The target is a bacterial HTH cro/C1-type domain-containing protein.

Target sequence: MDFGTYIREARLRLQEEDRRTYSLRQVAERVGIEPSYLSKIERGIFPPPSEETIVLIAQELHEDKDVLLAMAGKLSSDLKAIITARPKLFAQVLRQMKQMPDDAILEISREVKDGDW

Starting minibinder sequence: SKLTPLDKGKILAKAIVDELKDVAAKEYYVNGSISKEEYEERMKLIKESEKNIAIYLAKIFELAEQ

In silico complex, binder last:
Amino acid sequence: MDFGTYIREARLRLQEEDRRTYSLRQVAERVGIEPSYLSKIERGIFPPPSEETIVLIAQELHEDKDVLLAMAGKLSSDLKAIITARPKLFAQVLRQMKQMPDDAILEISREVKDGDW
Amino acid sequence: SKLTPLDKGKILAKAIVDELKDVAAKEYYVNGSISKEEYEERMKLIKESEKNIAIYLAKIFELAEQ
């Protein structure tokens, strides 16, 4: 599913519960863009907008900013900073992940669910 | 049409992998800070790691959505 279609469907789902708050016009105004610009983004006529605008869209639609940015072919500036600060460390992490059995991955997932992270 | 945790994991993993590849390429082609052999090992490792990164992220998203 492309970026425009996804954000349109996310907005329409919210609009079913609150028609005024999640109209195209009201979301565009809170994000700080023209309603026609948001419409063309949603319809796939325009490419995804800037990182700053995508983050504001994610906030308004209760979506994960990193997932929306990734759908737009972008990586958030804070994730980029983490990855680029220590490239050798990330290579070592990847080597360790290749050695982890699938059961160890599932156990890590259960610990994150419990809020230990 | 709503993304599943696995969909989210795959989408974000690809973006992370693309950035890791760009970093390795910069280290080799621009900065000259790693050898050809080290660059090739990193590119193979990054490519082979995408599935694991996606699975790890999918489990995180699954837990966050409870």

Every structure and binding outcome here comes from prediction, and none has been measured in an experiment.

## Round 1

We begin with three binder substitutions: S to K at position 1, E to Q at 38 and E to I at 48. S1 grazes target M1, Y6, E9 and R13, E38 has no lasting partner, and E48 forms a salt bridge with target K98.

The variant ranks lower than the starting design, which remains our reference. K1 hydrogen-bonds to the backbone of target E9 and Q38 stays unengaged. I48 cannot pair with K98's charge, a plausible source of the loss.

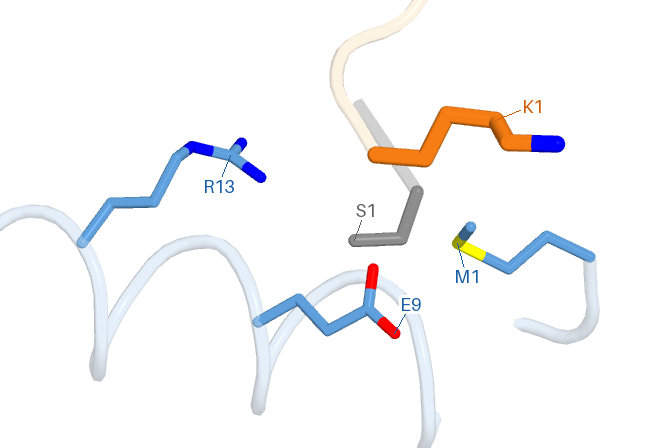
S to K at position 1 near target M1, E9 and R13, with the old side chain gray, the new one orange and target residues blue. Here and below, any dashes link polar atoms that lie close in one sampled model; the text counts only contacts that most of the models share.

## Round 2

Next come A to Y at position 15 and I to K at 55. A15, in the binder's first helix, rests against target A70, while I55, in the second, brushes target I105.

Computed binding goes down sharply. Y15 reaches target G73 as well as A70, and K55 forms a salt bridge with target D102. New contacts need not help: the ring may be too bulky for a spot that suits alanine.

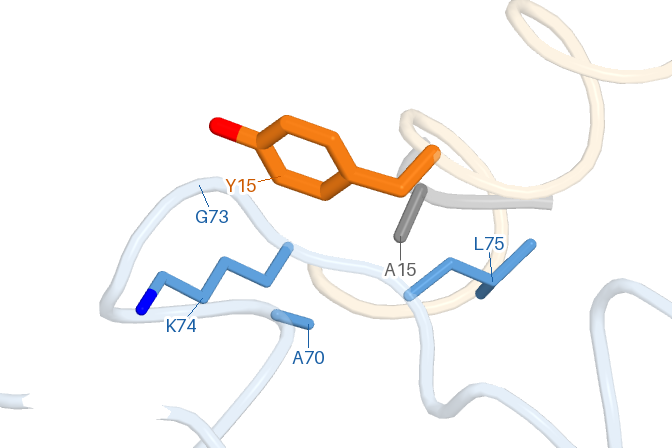
A to Y at position 15, with target A70, G73, K74 and L75.

## Round 3

We try L to P at position 45 and I to V at 46. L45 lies against target A91, L94 and R95, and I46 just reaches L94.

This pair is computed to be unfavorable. P45 keeps only R95, and V46 loses touch with the target. Proline probably both disturbs the second helix and leaves hydrophobic surface uncovered.

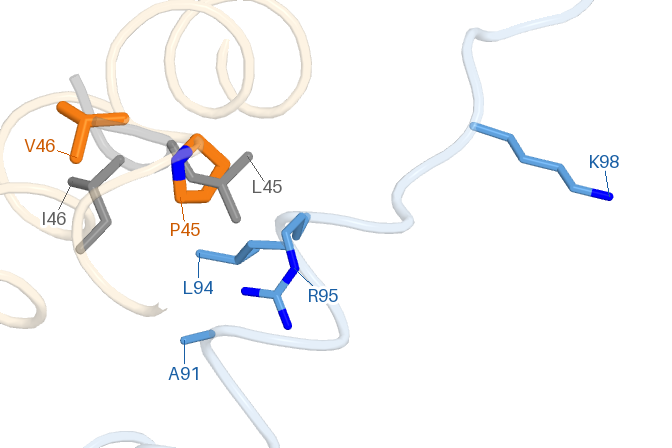
L to P at position 45 and I to V at 46, with target A91, L94, R95 and K98.

## Round 4

The substitutions are I to A at position 11, E to Q at 19 and L to V at 63. I11 contacts target A70 and M71, E19 lies along target L75, K80 and I83, and L63 meets target S109.

The design scores below the reference. Q19 keeps the same neighbors, but A11 only skims its partners and V63 disengages. Shortening the hydrophobic side chains likely loosens the fit.

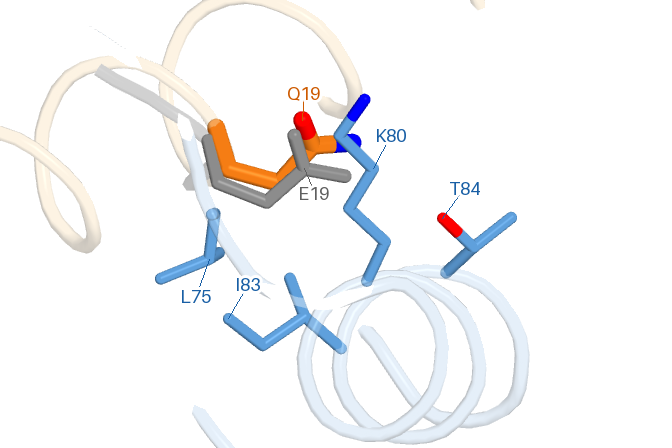
E to Q at position 19, with target L75, K80, I83 and T84.

## Round 5

Now we have L to F at position 45 and N to A at 52. L45 covers target A91, L94 and R95, while N52 lightly touches target M97 and K98.

The variant is predicted to bind much more weakly. F45 retains leucine's partners and A52 rests on K98, but binder V23 and E27 leave target P87, and binder S49 leaves L94. The larger ring may push neighboring residues away.

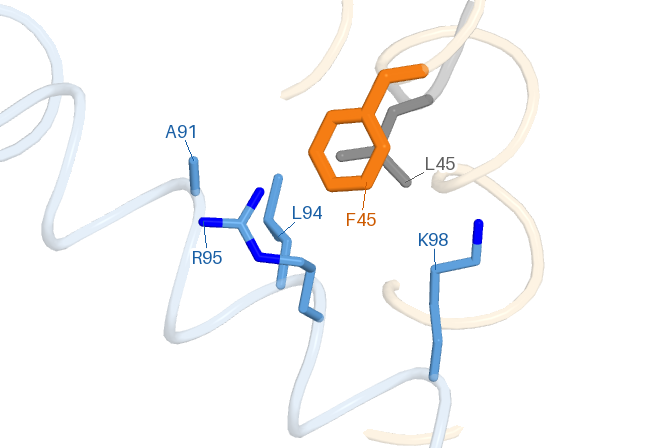
L to F at position 45, with target A91, L94, R95 and K98.

## Round 6

This round combines A to L at position 15 with I to W at 53. A15 faces target A70, and I53 sits against target L94 and M97.

The result ranks far lower, and its placement on the target is too uncertain for us to read contacts. Both substitutions add bulk at the interface, so crowding is a reasonable guess.

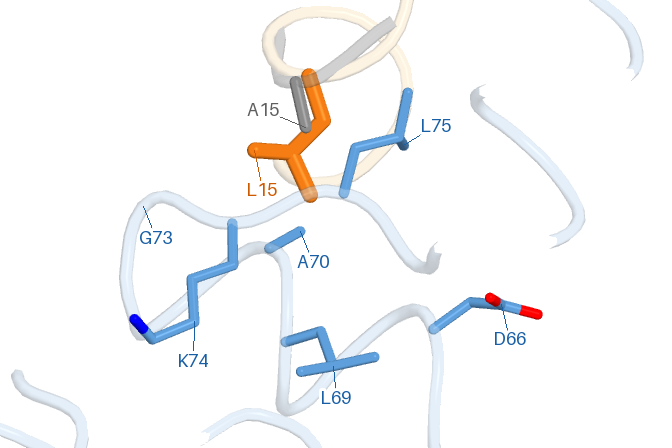
A to L at position 15, overlaid on the reference pose, with target D66, L69, A70, G73, K74 and L75.

## Round 7

Consider A to K at position 15, L to K at 20 and F to L at 61. A15 touches target A70, L20 touches target I83 and F90, and F61 touches target D64 and V67.

Computed binding goes down steeply, and no reliable binding arrangement emerges. Burying lysine charges against nonpolar surface would be costly, though we cannot separate that from the loss of the ring at 61.

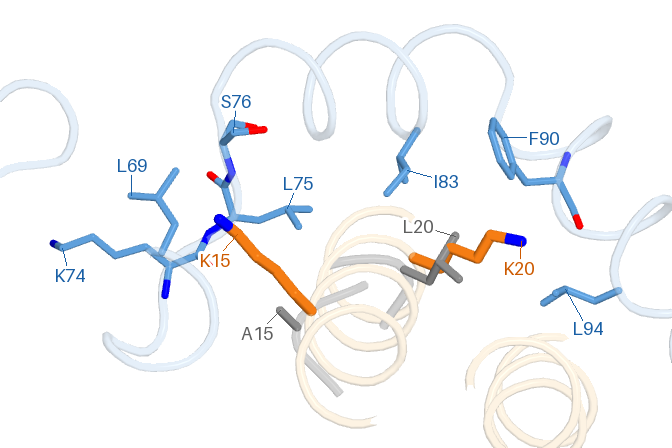
L to K at position 20 and A to K at 15, overlaid on the reference pose, with target L69, K74, L75, S76, I83, F90 and L94.

## Round 8

Here we make L to M at position 3, R to H at 42 and I to L at 55. L3, in the binder's opening loop, leans on target Y6. R42 meets target A91, and I55 grazes target I105.

The combination scores well below the reference. M3 adds target M71, L55 settles against target I105, S109 and W117, and H42 only brushes A91 and R95. With more gained than lost, the contacts do not explain the drop.

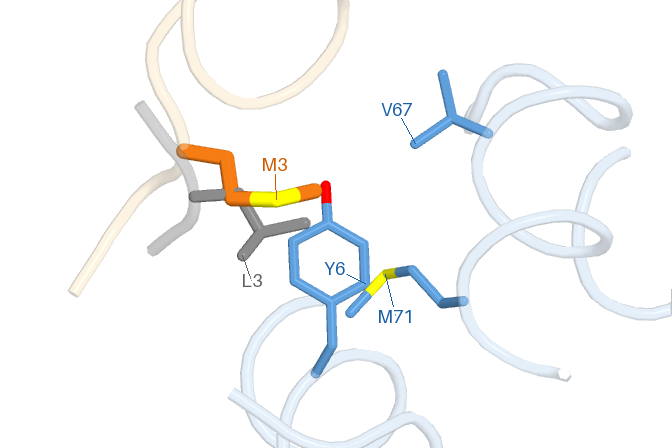
L to M at position 3, with target Y6, V67 and M71.

## Round 9

We turn to E to D at position 27, L to M at 45 and Y to F at 56. E27 contacts target P87, L45 spans target A91, L94 and R95, and Y56 contacts target I108.

Together they are computed to be unfavorable. D27 disengages, F56 moves to target M97 and M100, and M45 retains only a faint touch on R95. Binder E48 also loses its salt bridge, so a looser hold by the second helix may be responsible.

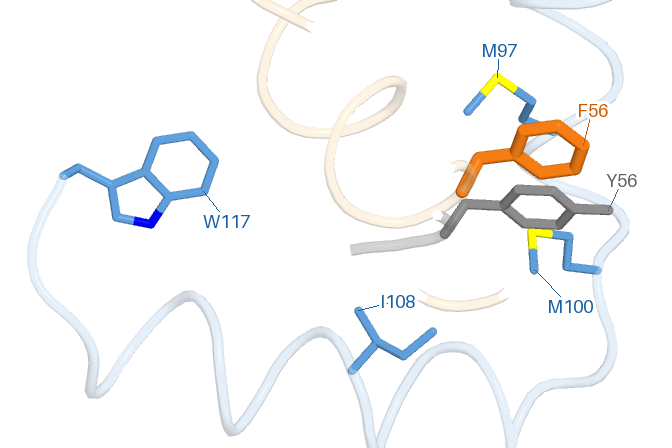
Y to F at position 56, with target M97, M100, I108 and W117.

## Round 10

Next are L to I at position 20, E to S at 41 and S to A at 49. L20 lies against target I83 and F90, E41 forms a salt bridge with target R95, and S49 touches target L94.

Weaker binding is predicted. I20 preserves leucine's contacts, while S41 and A49 hardly reach their partners. Serine is short and uncharged, making the lost salt bridge a likely contributor.

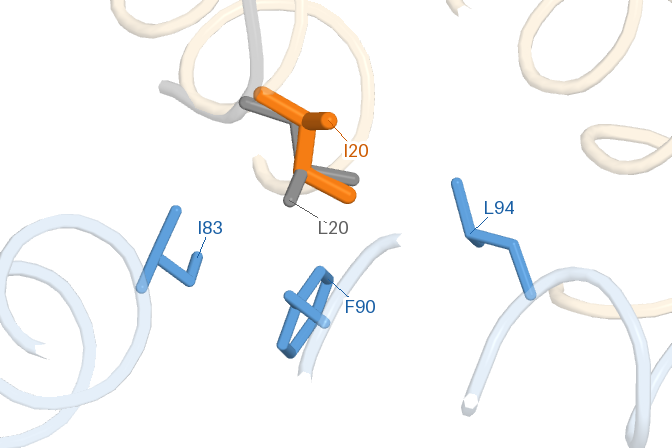
L to I at position 20, with target I83, F90 and L94.

## Round 11

We pair L to Q at position 3 with L to A at 12. These leucines rest on target Y6 and D66, respectively.

The pair ranks far lower, and the model cannot place the binder with confidence. Making one leucine polar and truncating the other may remove hydrophobic support for the first helix.

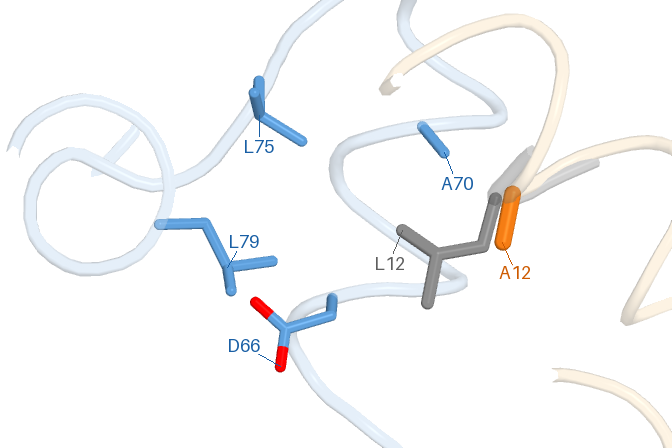
L to A at position 12, overlaid on the reference pose, with target D66, A70, L75 and L79.

## Round 12

Take L to N at position 3, E to F at 19 and I to V at 53. L3 meets target Y6, E19 meets target L75, K80 and I83, and I53 meets target L94 and M97.

These prove strongly unfavorable in the computation. N3 stays on Y6 and F19 adds target T84, but V53 loses L94. The whole binder shifts, with its L20 leaving I83, perhaps because the smaller residues at 3 and 53 seat it less well.

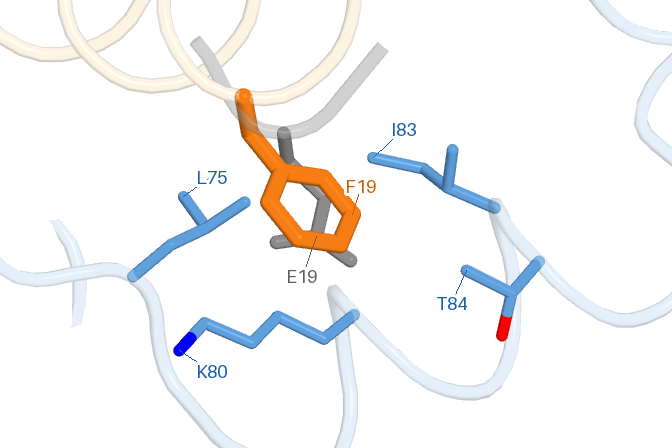
E to F at position 19, with target L75, K80, I83 and T84.

## Round 13

We test A to L at position 15, V to Q at 23 and S to V at 49. A15 sits on target A70, V23 on target T84 and P87, and S49 on target L94.

Computed binding goes down a long way. L15 extends to target G73 and K74, Q23 loses P87, and V49 adds target K98. Every enlargement at 15 has accompanied a large drop, suggesting limited room, although none was tested alone.

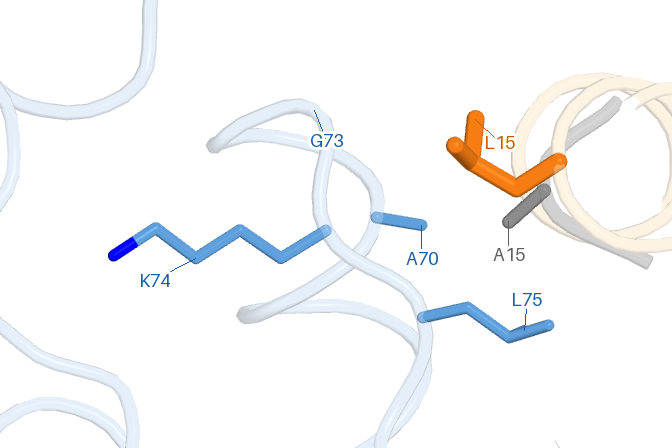
A to L at position 15, with target A70, G73, K74 and L75.

## Round 14

Now come E to Y at position 19, L to E at 45 and F to L at 61. E19 borders target L75, K80 and I83, L45 borders target A91, L94 and R95, and F61 borders target D64 and V67.

The variant scores below the reference, still the starting design. Y19 adds target T84, but E45 and L61 both fall out of contact. Losing these hydrophobic supports on the second helix probably outweighs anything tyrosine offers.

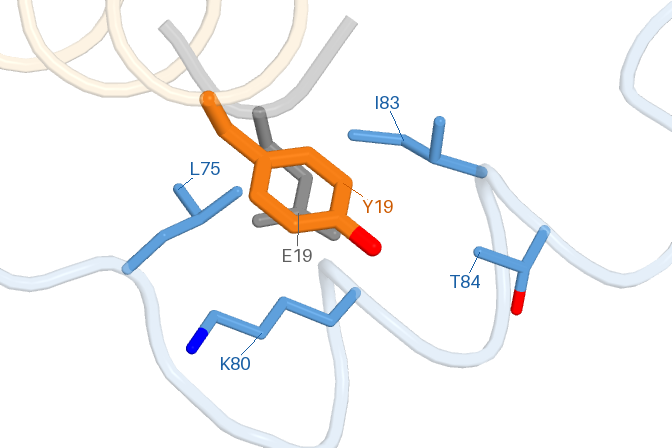
E to Y at position 19, with target L75, K80, I83 and T84.

## Round 15

We combine I to L at position 55 with F to Y at 61. I55 brushes target I105, and F61 rests against target D64 and V67.

This design ranks higher and becomes the reference, carrying both substitutions forward. L55 lightly touches target I105, I108 and S109. Y61 keeps the ring's contacts and hydrogen-bonds to D64. A hydroxyl suits that acidic neighbor and may explain the gain, though leucine could contribute too.

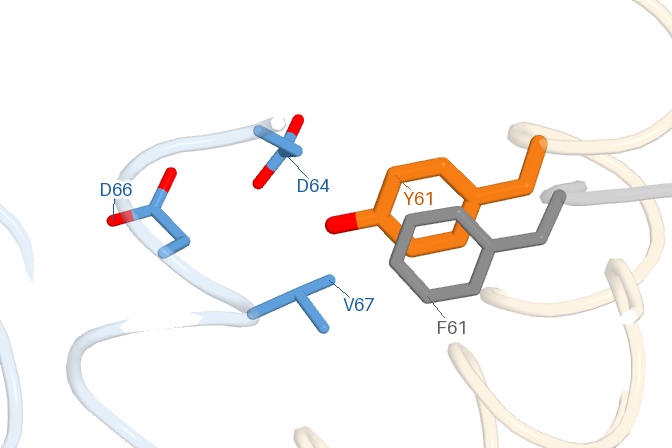
F to Y at position 61, with target D64, D66 and V67.

## Round 16

On this reference we make K to L at position 2, E to Y at 19 and N to K at 52. K2 contacts target R13, E19 contacts target L75, K80 and I83, and N52 grazes target M97 and K98.

The design is predicted to bind more tightly, and all three are kept. L2 lies against target Y6, E9 and R13, with a backbone hydrogen bond to Y6, and Y19 adds target T84. K52 runs along target M97, K98 and I105, hydrogen-bonds to the backbone of M97 and M100, and forms a salt bridge with D102.

Lysine's reach and charge seem well matched here, while leucine at 2 removes a positive charge beside R13. Still, no substitution can take sole credit, and Y19 also appeared in round 14's lower-ranked design.

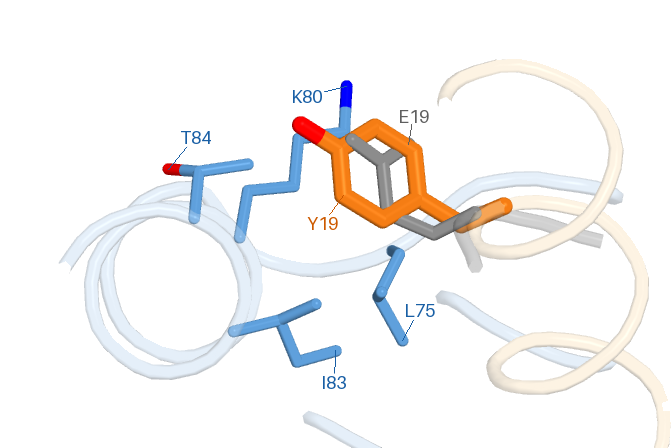
E to Y at position 19, with target L75, K80, I83 and T84.

## What this target wants

The best design overall comes from round 16 and ranks far higher than the start, with a confidently predicted interface.

Its sequence: SLLTPLDKGKILAKAIVDYLKDVAAKEYYVNGSISKEEYEERMKLIKESEKKIALYLAKIYELAEQ

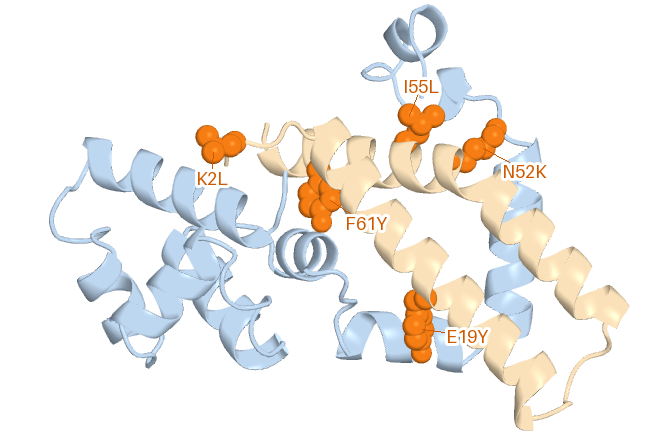
The whole final complex, with the target pale blue, the binder pale orange and side chains that differ from the start as orange spheres.

Because substitutions always came in groups, each preference is an inference. In the binder's opening loop and first helix, the predictions favor leucines at 2 and 3 against target Y6, and hydrophobic residues at 11, 12 and 20 against the target's D66 to M71 stretch, I83 and F90. They also favor a small alanine at 15 facing target A70, and accommodate tyrosine at 19 along target L75, K80, I83 and T84.

On the second helix, they favor keeping L45 and I53, with leucine at 55 near target I105 and W117. Polar partners complete the interface: binder E41 with target R95, binder E48 with target K98, binder K52 with target D102, and binder Y61 with target D64.

The predictions argue against enlarging position 15, replacing leucine at 3 or 45, shrinking the hydrophobic contact residues, putting charge against nonpolar patches, and giving up the salt bridges.